Scientist: The target is a putative pterin-4-alpha-carbinolamine dehydratase from Sphingomonadales: MVERLSELDRDEALDGLTEWDWDESRDAISRRFVFADFNEAFGFMTRVALLAEKADHHPEWSNVWNRVDIVLTTHDAGGLSARDIDMAEAIDALVG

The starting binder is a nanobody, numbered sequentially: QVQLVESGGGVVQTGDSLMLSCTVSGHTLSTLHAGWFRQTPRKQREFVAAILKRGDETIYGNSVKGRFTVSRDNAKNMVYLRMNSLKPEDTAVYFCAVRTEGGGPIQSPKGFDYWGQGTQVTVSS

Folding the sequences together gives this model.
């Protein structure tokens, strides 16, 4: 069972995810990634898609030309869960 | 051979401003994406700012948004980082880097082909 993070656990997790912006109204986090061109943006999306499928946890995302916007939240939990934090960390590690 | 040389680092006080410069030689800056990264001894290189060759699009790390401005002068082959409202947390070695096409997101240091040796910025309380 996936539970929504407590306020304390959320705040602690977000301290480690400084490039992710928290949206209080949705209890979601987001980050924008910028690339040289579309080919690079799509390649990155492909790598994130593999991470998401392996974790069985998929982002809300969009791509416009060289930009990829990623939003993480857990619908079944009604907000942020440990799955979102784990995914954000995996994506950050992919970026380096 | 491409070389990048940073300058303008130093010791300043909290609230001060400082401008870093990066001289690019051996390549034409207008054909490159340029970025600034910083590093403290115990952390991985942190993305600070970048300016893309196309349309001079800029992007900033969250910790510096609104305080730092990246720019370039293609005629002088120079990249700049203007740092305002400096905080002790901004203390780091600052690196200039450039890249051609490819190599993942501009925020990632892994995609940058050429790096400077870095310049120290120290912000006192």
């Amino acid at each position: 069972m996936v539970e929504r993070l407590s306020e304390l656990d959320r705040d602690e997790a977000l301290d480690g995810l400084t490039e992710w912006d928290w949206d209080e109204s949705r209890d979601a986090i987001s980050r924008r990634f910028v690339f040289a061109d579309f080919n690079e943006a799509f390649g990155f999306m492909t790598r994130v898609a593999l991470l998401a499928e392996k974790a069985d946890h998929h982002p809300e995302w969009s791509n416009v030309w060289n930009r990829v916007d990623i939003v993480l939240t857990t619908h079944d939990a009604g907000g942020l869960s440990a799955r979102d934090i784990d995914m954000a960390e995996a994506i950050d590690a992919l970026v380096g | 051979q491409v070389q990048l040389v940073e300058s303008g680092g130093g010791v300043v006080q909290t609230g001060d401003s400082l401008m870093l410069s990066c001289t690019v030689s051996g390549h034409t800056l207008s054909t490159l994406h340029a970025g600034w990264f910083r590093q403290t001894p115990r952390k991985q290189r942190e993305f600070v700012a970048a300016i893309l060759k196309r349309g001079d699009e800029t992007i900033y790390g969250n910790s510096v948004k609104g305080r730092f401005t990246v720019s370039r002068d293609n005629a002088k082959n120079m990249v700049y980082l203007r740092m305002n409202s400096l905080k002790p947390e901004d203390t780091a070695v600052y690196f200039c880097a450039v890249r051609t096409e490819g190599g993942g997101p501009i925020q990632s240091p892994k995609g940058f082909d050429y790096w400077g040796q870095g310049t120290q910025v120290t912000v006192s309380s």

Colleague: All structures and binding effects here are computed rather than measured, and may be mistaken.

Scientist: In the first trial, should I expect the binder mutation R99G to boost binding?

Colleague: Yes, a boost is predicted. The contacts don't explain it: neither residue at this CDR3 position steadily touches the target, and two hydrogen bonds disappear, from binder E57 to target N66 and from the binder's G104 backbone to target E40. Glycine may let the loop settle differently. This becomes the best design so far.

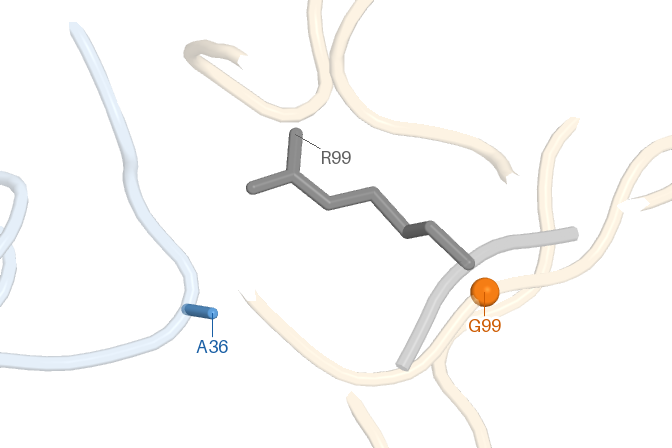
R99G near target A36, with the old side chain gray, the new one orange and target residues blue. Only one of the repeated predictions is pictured each time, with dashes for its possible hydrogen bonds; the text counts only contacts that most of the models share.

Scientist: Is G104V, also in CDR3, expected to increase affinity?

Colleague: No, a large decrease is expected. Glycine grazes target F35 and E40, while valine grazes only F35. Binder G103 gains a backbone hydrogen bond to E40, but the loop may need glycine's small size or flexibility at 104.

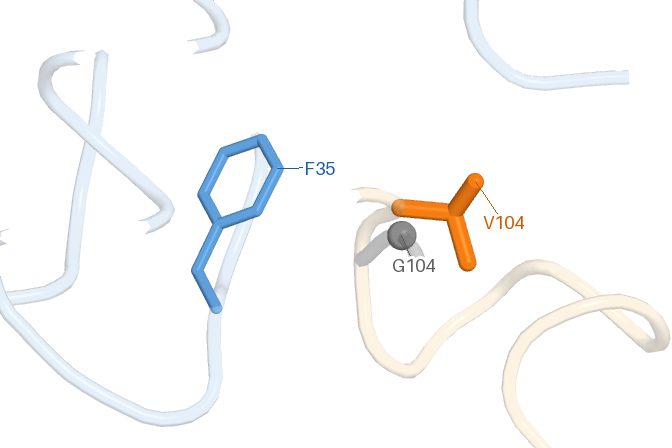
G104V beside target F35.

Scientist: Would the binder bind better or worse after R54W+G103N?

Colleague: Neither, it is predicted to be similar. In CDR2, tryptophan rests against target W65 as arginine does, and in CDR3, asparagine is as marginal to target E40 as glycine. Binder P105 picks up target F33, and binder E101 is no longer close to the like-charged target D37, without apparent benefit. Neither mutation is kept.

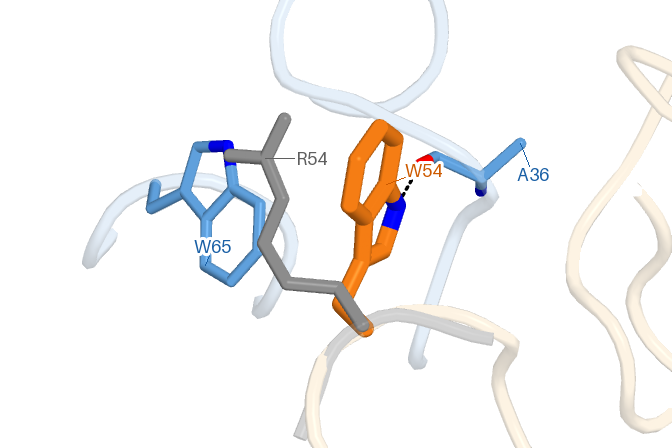
R54W with target A36 and W65.

Scientist: What's the binding verdict on E101R?

Colleague: Indifferent: no real change is predicted. This CDR3 glutamate lies against target A36, near the negative D37. Arginine trades that for a salt bridge with target E40. The charges match better, but exposed salt bridges often gain little over contact with water. Glutamate stays.

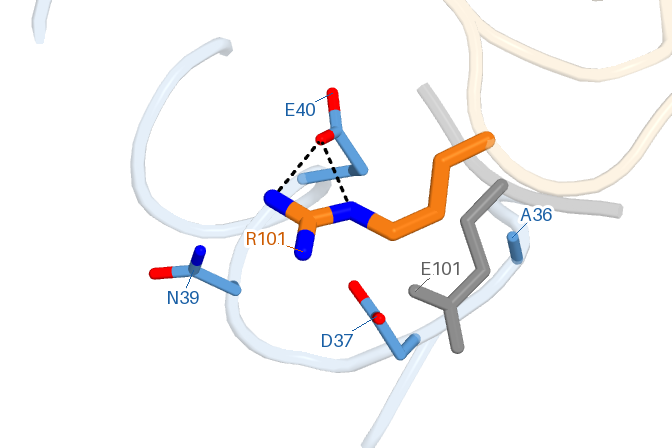
E101R with target A36, D37, N39 and E40.

Scientist: Is I59D+G104N an upgrade over the best design so far?

Colleague: No, it's a large predicted downgrade, with no reliable binding pose. Before, I59 in CDR2 sits against target V34, and G104 skims target F35 and E40. A charge beside the greasy valine could hurt, as could losing the glycine, but this trial can't separate them.

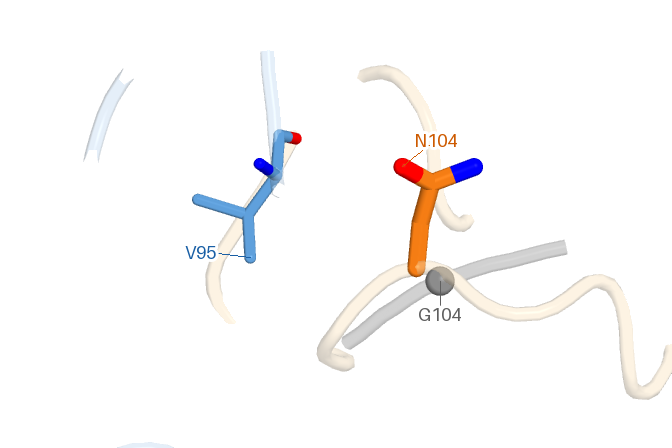
G104N with target V95.

Scientist: Could T100V strengthen the binder's hold?

Colleague: No, binding is expected to stay level. Threonine and the similarly shaped valine both only brush target A36, so the hydroxyl at this CDR3 position seems to matter little. Threonine stays.

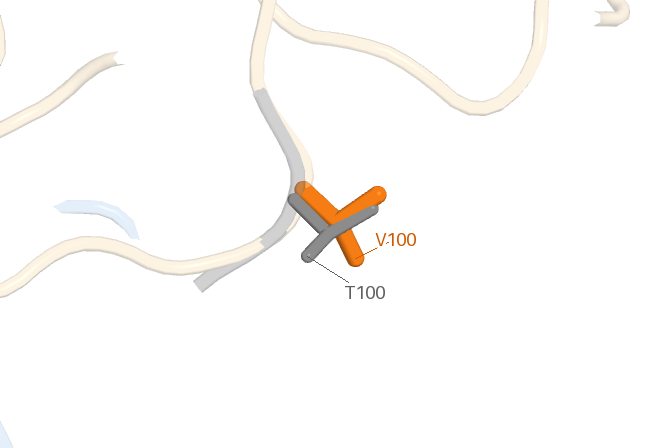
T100V, with no target residue close enough to show.

Scientist: Should I expect L52Y+I106L to boost binding?

Colleague: No, expect no change. In CDR2, L52 leans on target V34, whereas tyrosine lies against target A36 and hydrogen-bonds to its backbone. In CDR3, leucine keeps isoleucine's packing and backbone hydrogen bond with V34. Binder E57 gains contact with target R67, while binder R54 leaves target W65. The exchanges may cancel, and the pair isn't kept.

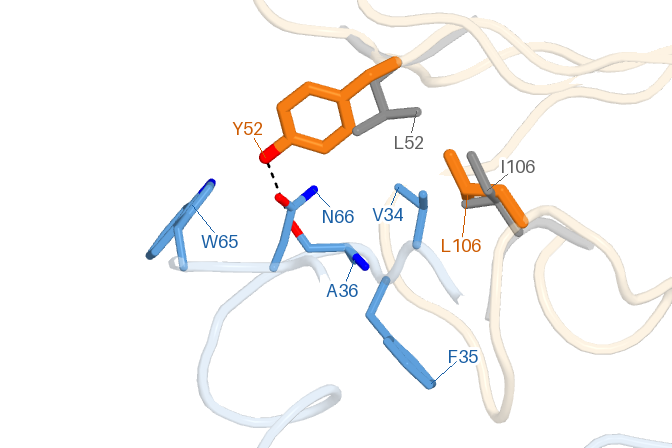
L52Y+I106L with target V34, F35, A36, W65 and N66.

Scientist: Is G104P expected to increase affinity?

Colleague: No, a decrease is expected. Like valine, proline keeps the faint contact with target F35 and loses the one with E40. Binder E57 regains its hydrogen bond to target N66, but proline restricts the backbone, again suggesting that the loop needs glycine's freedom.

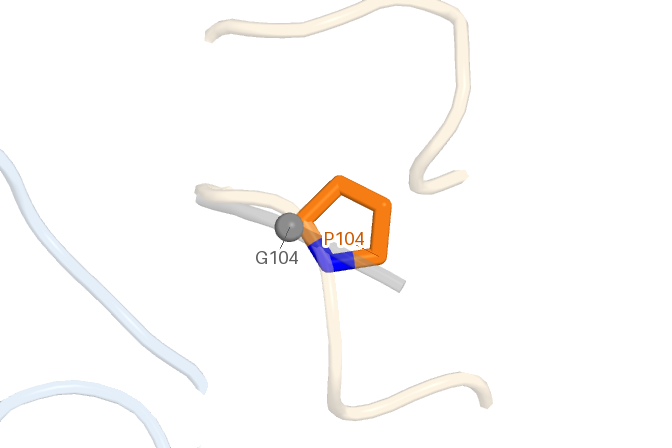
G104P, with no target residue near enough to appear.

Scientist: Would binding be better or worse after I106V+S108H?

Colleague: Much worse, going by the predictions. Valine preserves both contacts with target V34, but histidine loses the CDR3 serine's hydrogen bond to the target V95 backbone and finds no steady partner. Binder Q107 gains packing against V34, while binder L52 loses it, and framework N62 loses backbone-mediated hydrogen bonds with target T18 and E19. Histidine's bulk may shift the binder, though either mutation could contribute.

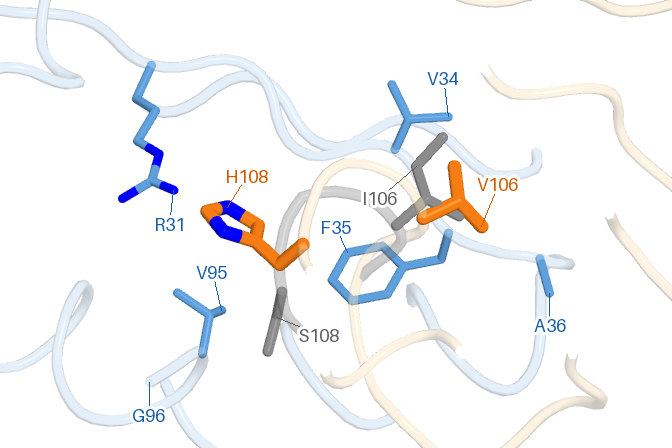
I106V+S108H with target R31, V34, F35, A36, V95 and G96.

Scientist: What's the verdict on G103Y+I106T?

Colleague: Unfavorable: weaker binding is predicted. Tyrosine, like glycine, hardly reaches target E40. Threonine keeps the backbone pairing with target V34 but swaps isoleucine's packing for another hydrogen bond to that backbone. Losing hydrophobic contact is a plausible cost, although tyrosine may share the blame.

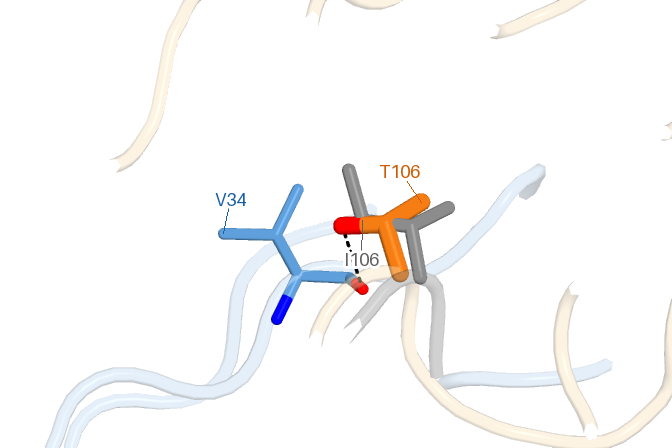
I106T beside target V34.

Scientist: Is I59V+E101K an upgrade?

Colleague: Yes, it's a predicted upgrade, and the new best design so far. Valine still nestles against target V34. Lysine gives up glutamate's packing against target A36 but turns repulsion from target D37 into a salt bridge. That looks helpful, yet E101R also forms a salt bridge without a gain, and neither mutation here is tested alone.

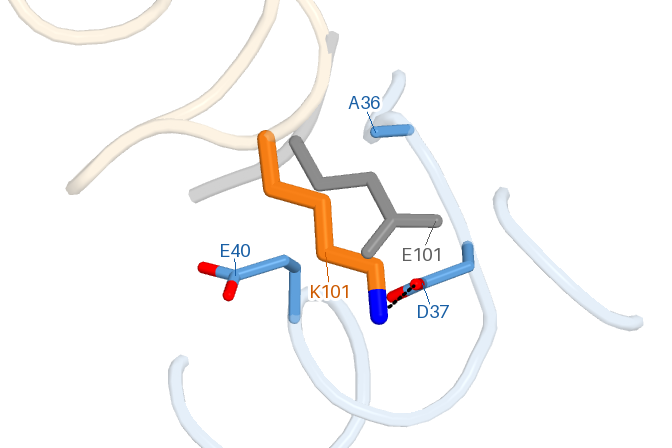
E101K with target A36, D37 and E40.

Scientist: Could K101G+K110Y tighten binding?

Colleague: Yes, it is predicted to, and both mutations carry forward. Glycine gives up the bridge to target D37 and just skims A36 and E40. Further along CDR3, K110 only grazes target L94, V95 and G96, whereas tyrosine lays its ring against the last two. Binder G103 gains a backbone hydrogen bond to target E40, and binder P105 gains packing with target F33. The loop may seat better, though the credit can't be divided.

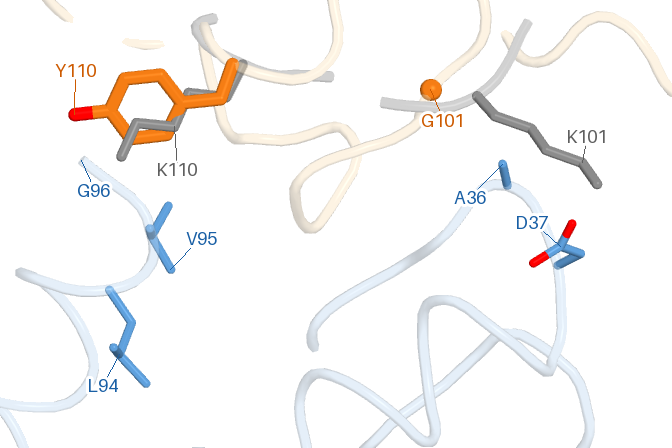
K101G+K110Y with target A36, D37, L94, V95 and G96.

Scientist: Should I expect P105W to boost binding?

Colleague: No, expect a steep decline, with no dependable pose. This CDR3 proline fits among target F33, F35, F44 and V95. Tryptophan is hydrophobic too, but is probably too large for the site, and it lacks proline's backbone rigidity.

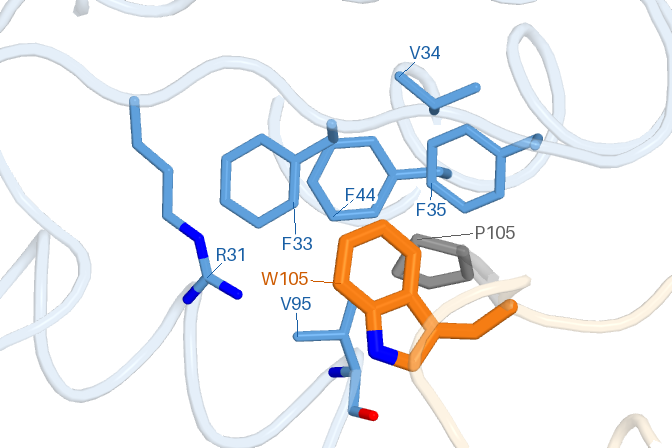
P105W with target R31, F33, V34, F35, F44 and V95.

Scientist: Is E57S+G101Q expected to increase affinity?

Colleague: No, a large decrease is expected. In the best design so far, E57 in CDR2 hydrogen-bonds to target N66, and G101 brushes target A36 and E40. Neither replacement makes a steady contact. The shorter serine probably can't reach, but R99G brings a predicted gain despite losing that same bond, so the contacts explain this only partly.

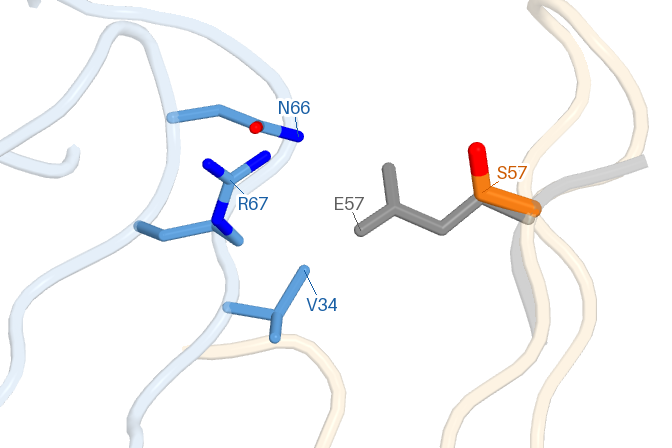
E57S with target V34, N66 and R67.

Scientist: Would binding be better or worse after R54W+I106F?

Colleague: Worse, the predictions suggest. This time tryptophan loses arginine's contact with target W65. Phenylalanine keeps both contacts with target V34 and spreads onto F35 and A36. However, binder H33 in CDR1 leaves A36, and binder E57 and G103 lose their hydrogen bonds to target N66 and E40. The larger rings may displace neighboring contacts.

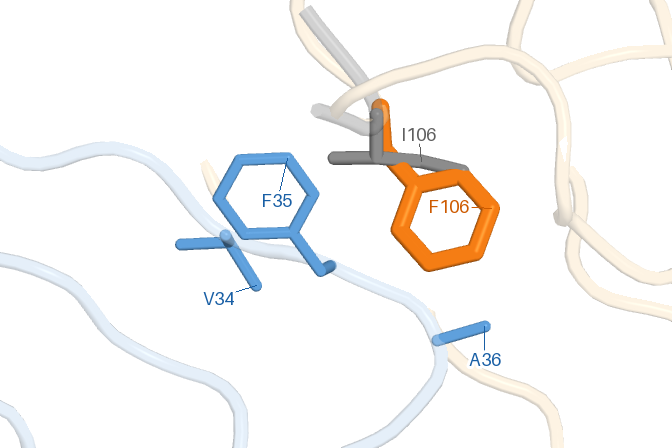
I106F with target V34, F35 and A36.

Scientist: What's the verdict on G104F?

Colleague: Unfavorable: binding is predicted to weaken. Glycine lightly touches target F35 and E40, and phenylalanine, for all its size, only skims F35 and L94. As with valine and proline, the loop seems to give up glycine for no solid contact.

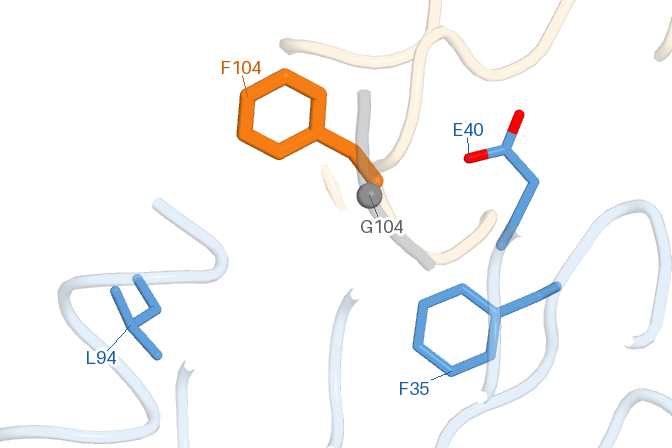
G104F with target F35, E40 and L94.

Scientist: Is Y110E an upgrade over the best design so far?

Colleague: No, it's a predicted downgrade. Tyrosine covers target V95 and G96, while glutamate scarcely reaches V95. Binder G103 loses its hydrogen bond to target E40, and binder P105 and S108 lose packing with target F33 and V95, respectively. The ring seems to help seat the loop in a way a charged side chain doesn't.

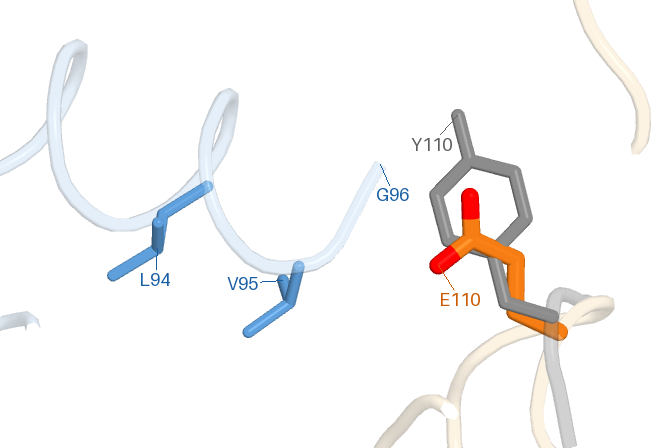
Y110E with target L94, V95 and G96.

Scientist: Could G104R+S108R strengthen the binder's hold?

Colleague: No, it is predicted to reduce binding sharply, and no convincing pose emerges. G104 sits lightly by target F35 and E40, while S108 touches target V95 and hydrogen-bonds to its backbone. Long, charged side chains could crowd either spot.

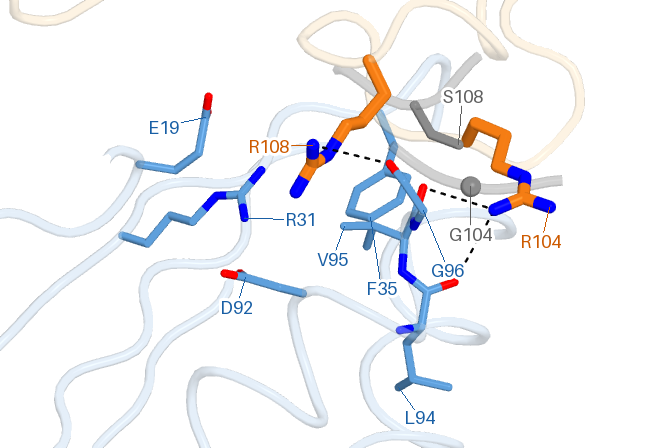
G104R+S108R with target E19, R31, F35, D92, L94, V95 and G96.

Scientist: Which design comes out best overall?

Colleague: The one carrying I59V+R99G+E101G+K110Y, predicted to bind far better than the start, with a confidently modelled interface: QVQLVESGGGVVQTGDSLMLSCTVSGHTLSTLHAGWFRQTPRKQREFVAAILKRGDETVYGNSVKGRFTVSRDNAKNMVYLRMNSLKPEDTAVYFCAVGTGGGGPIQSPYGFDYWGQGTQVTVSS

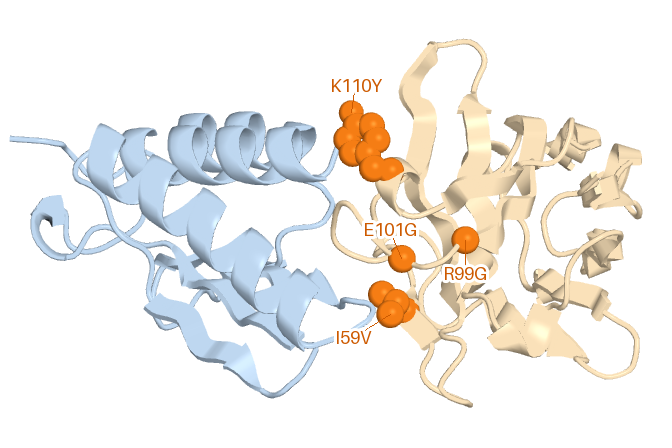
The final complex, with the target pale blue, the binder pale orange and side chains that differ from the start as orange spheres.

Scientist: So what does this target want from a binder?

Colleague: The predictions favor a CDR3 that fits closely along the target's R32 to F35 stretch and its C-terminal end. On the binder, that means a compact proline at 105 among target F33, F35, F44 and V95, and an aliphatic residue such as isoleucine at 106, packing and pairing backbones with target V34. Binder Q107 hydrogen-bonds to the target's R32 and V34 backbone, and a small serine at 108 to that of V95. P109 and an aromatic ring at 110 cover the target's last residues.

The predictions also favor glycine at binder positions 99 and 104, and the best design has it at 101 and 103 too, with no need for a salt bridge at 101. Around this core, hydrophobic binder residues 52 and 59 meet target V34, while binder H33, R54 and E57 meet target A36, W65 and N66. Framework N62 hydrogen-bonds to target T18, E19 and D21, though it is never varied.

Avoid replacing the binder's G104, putting bulk at 105 or putting a negative charge at 110. Large residues at 108 and polar ones at 59 or 106 also look unfavorable, although that evidence comes only from paired mutations.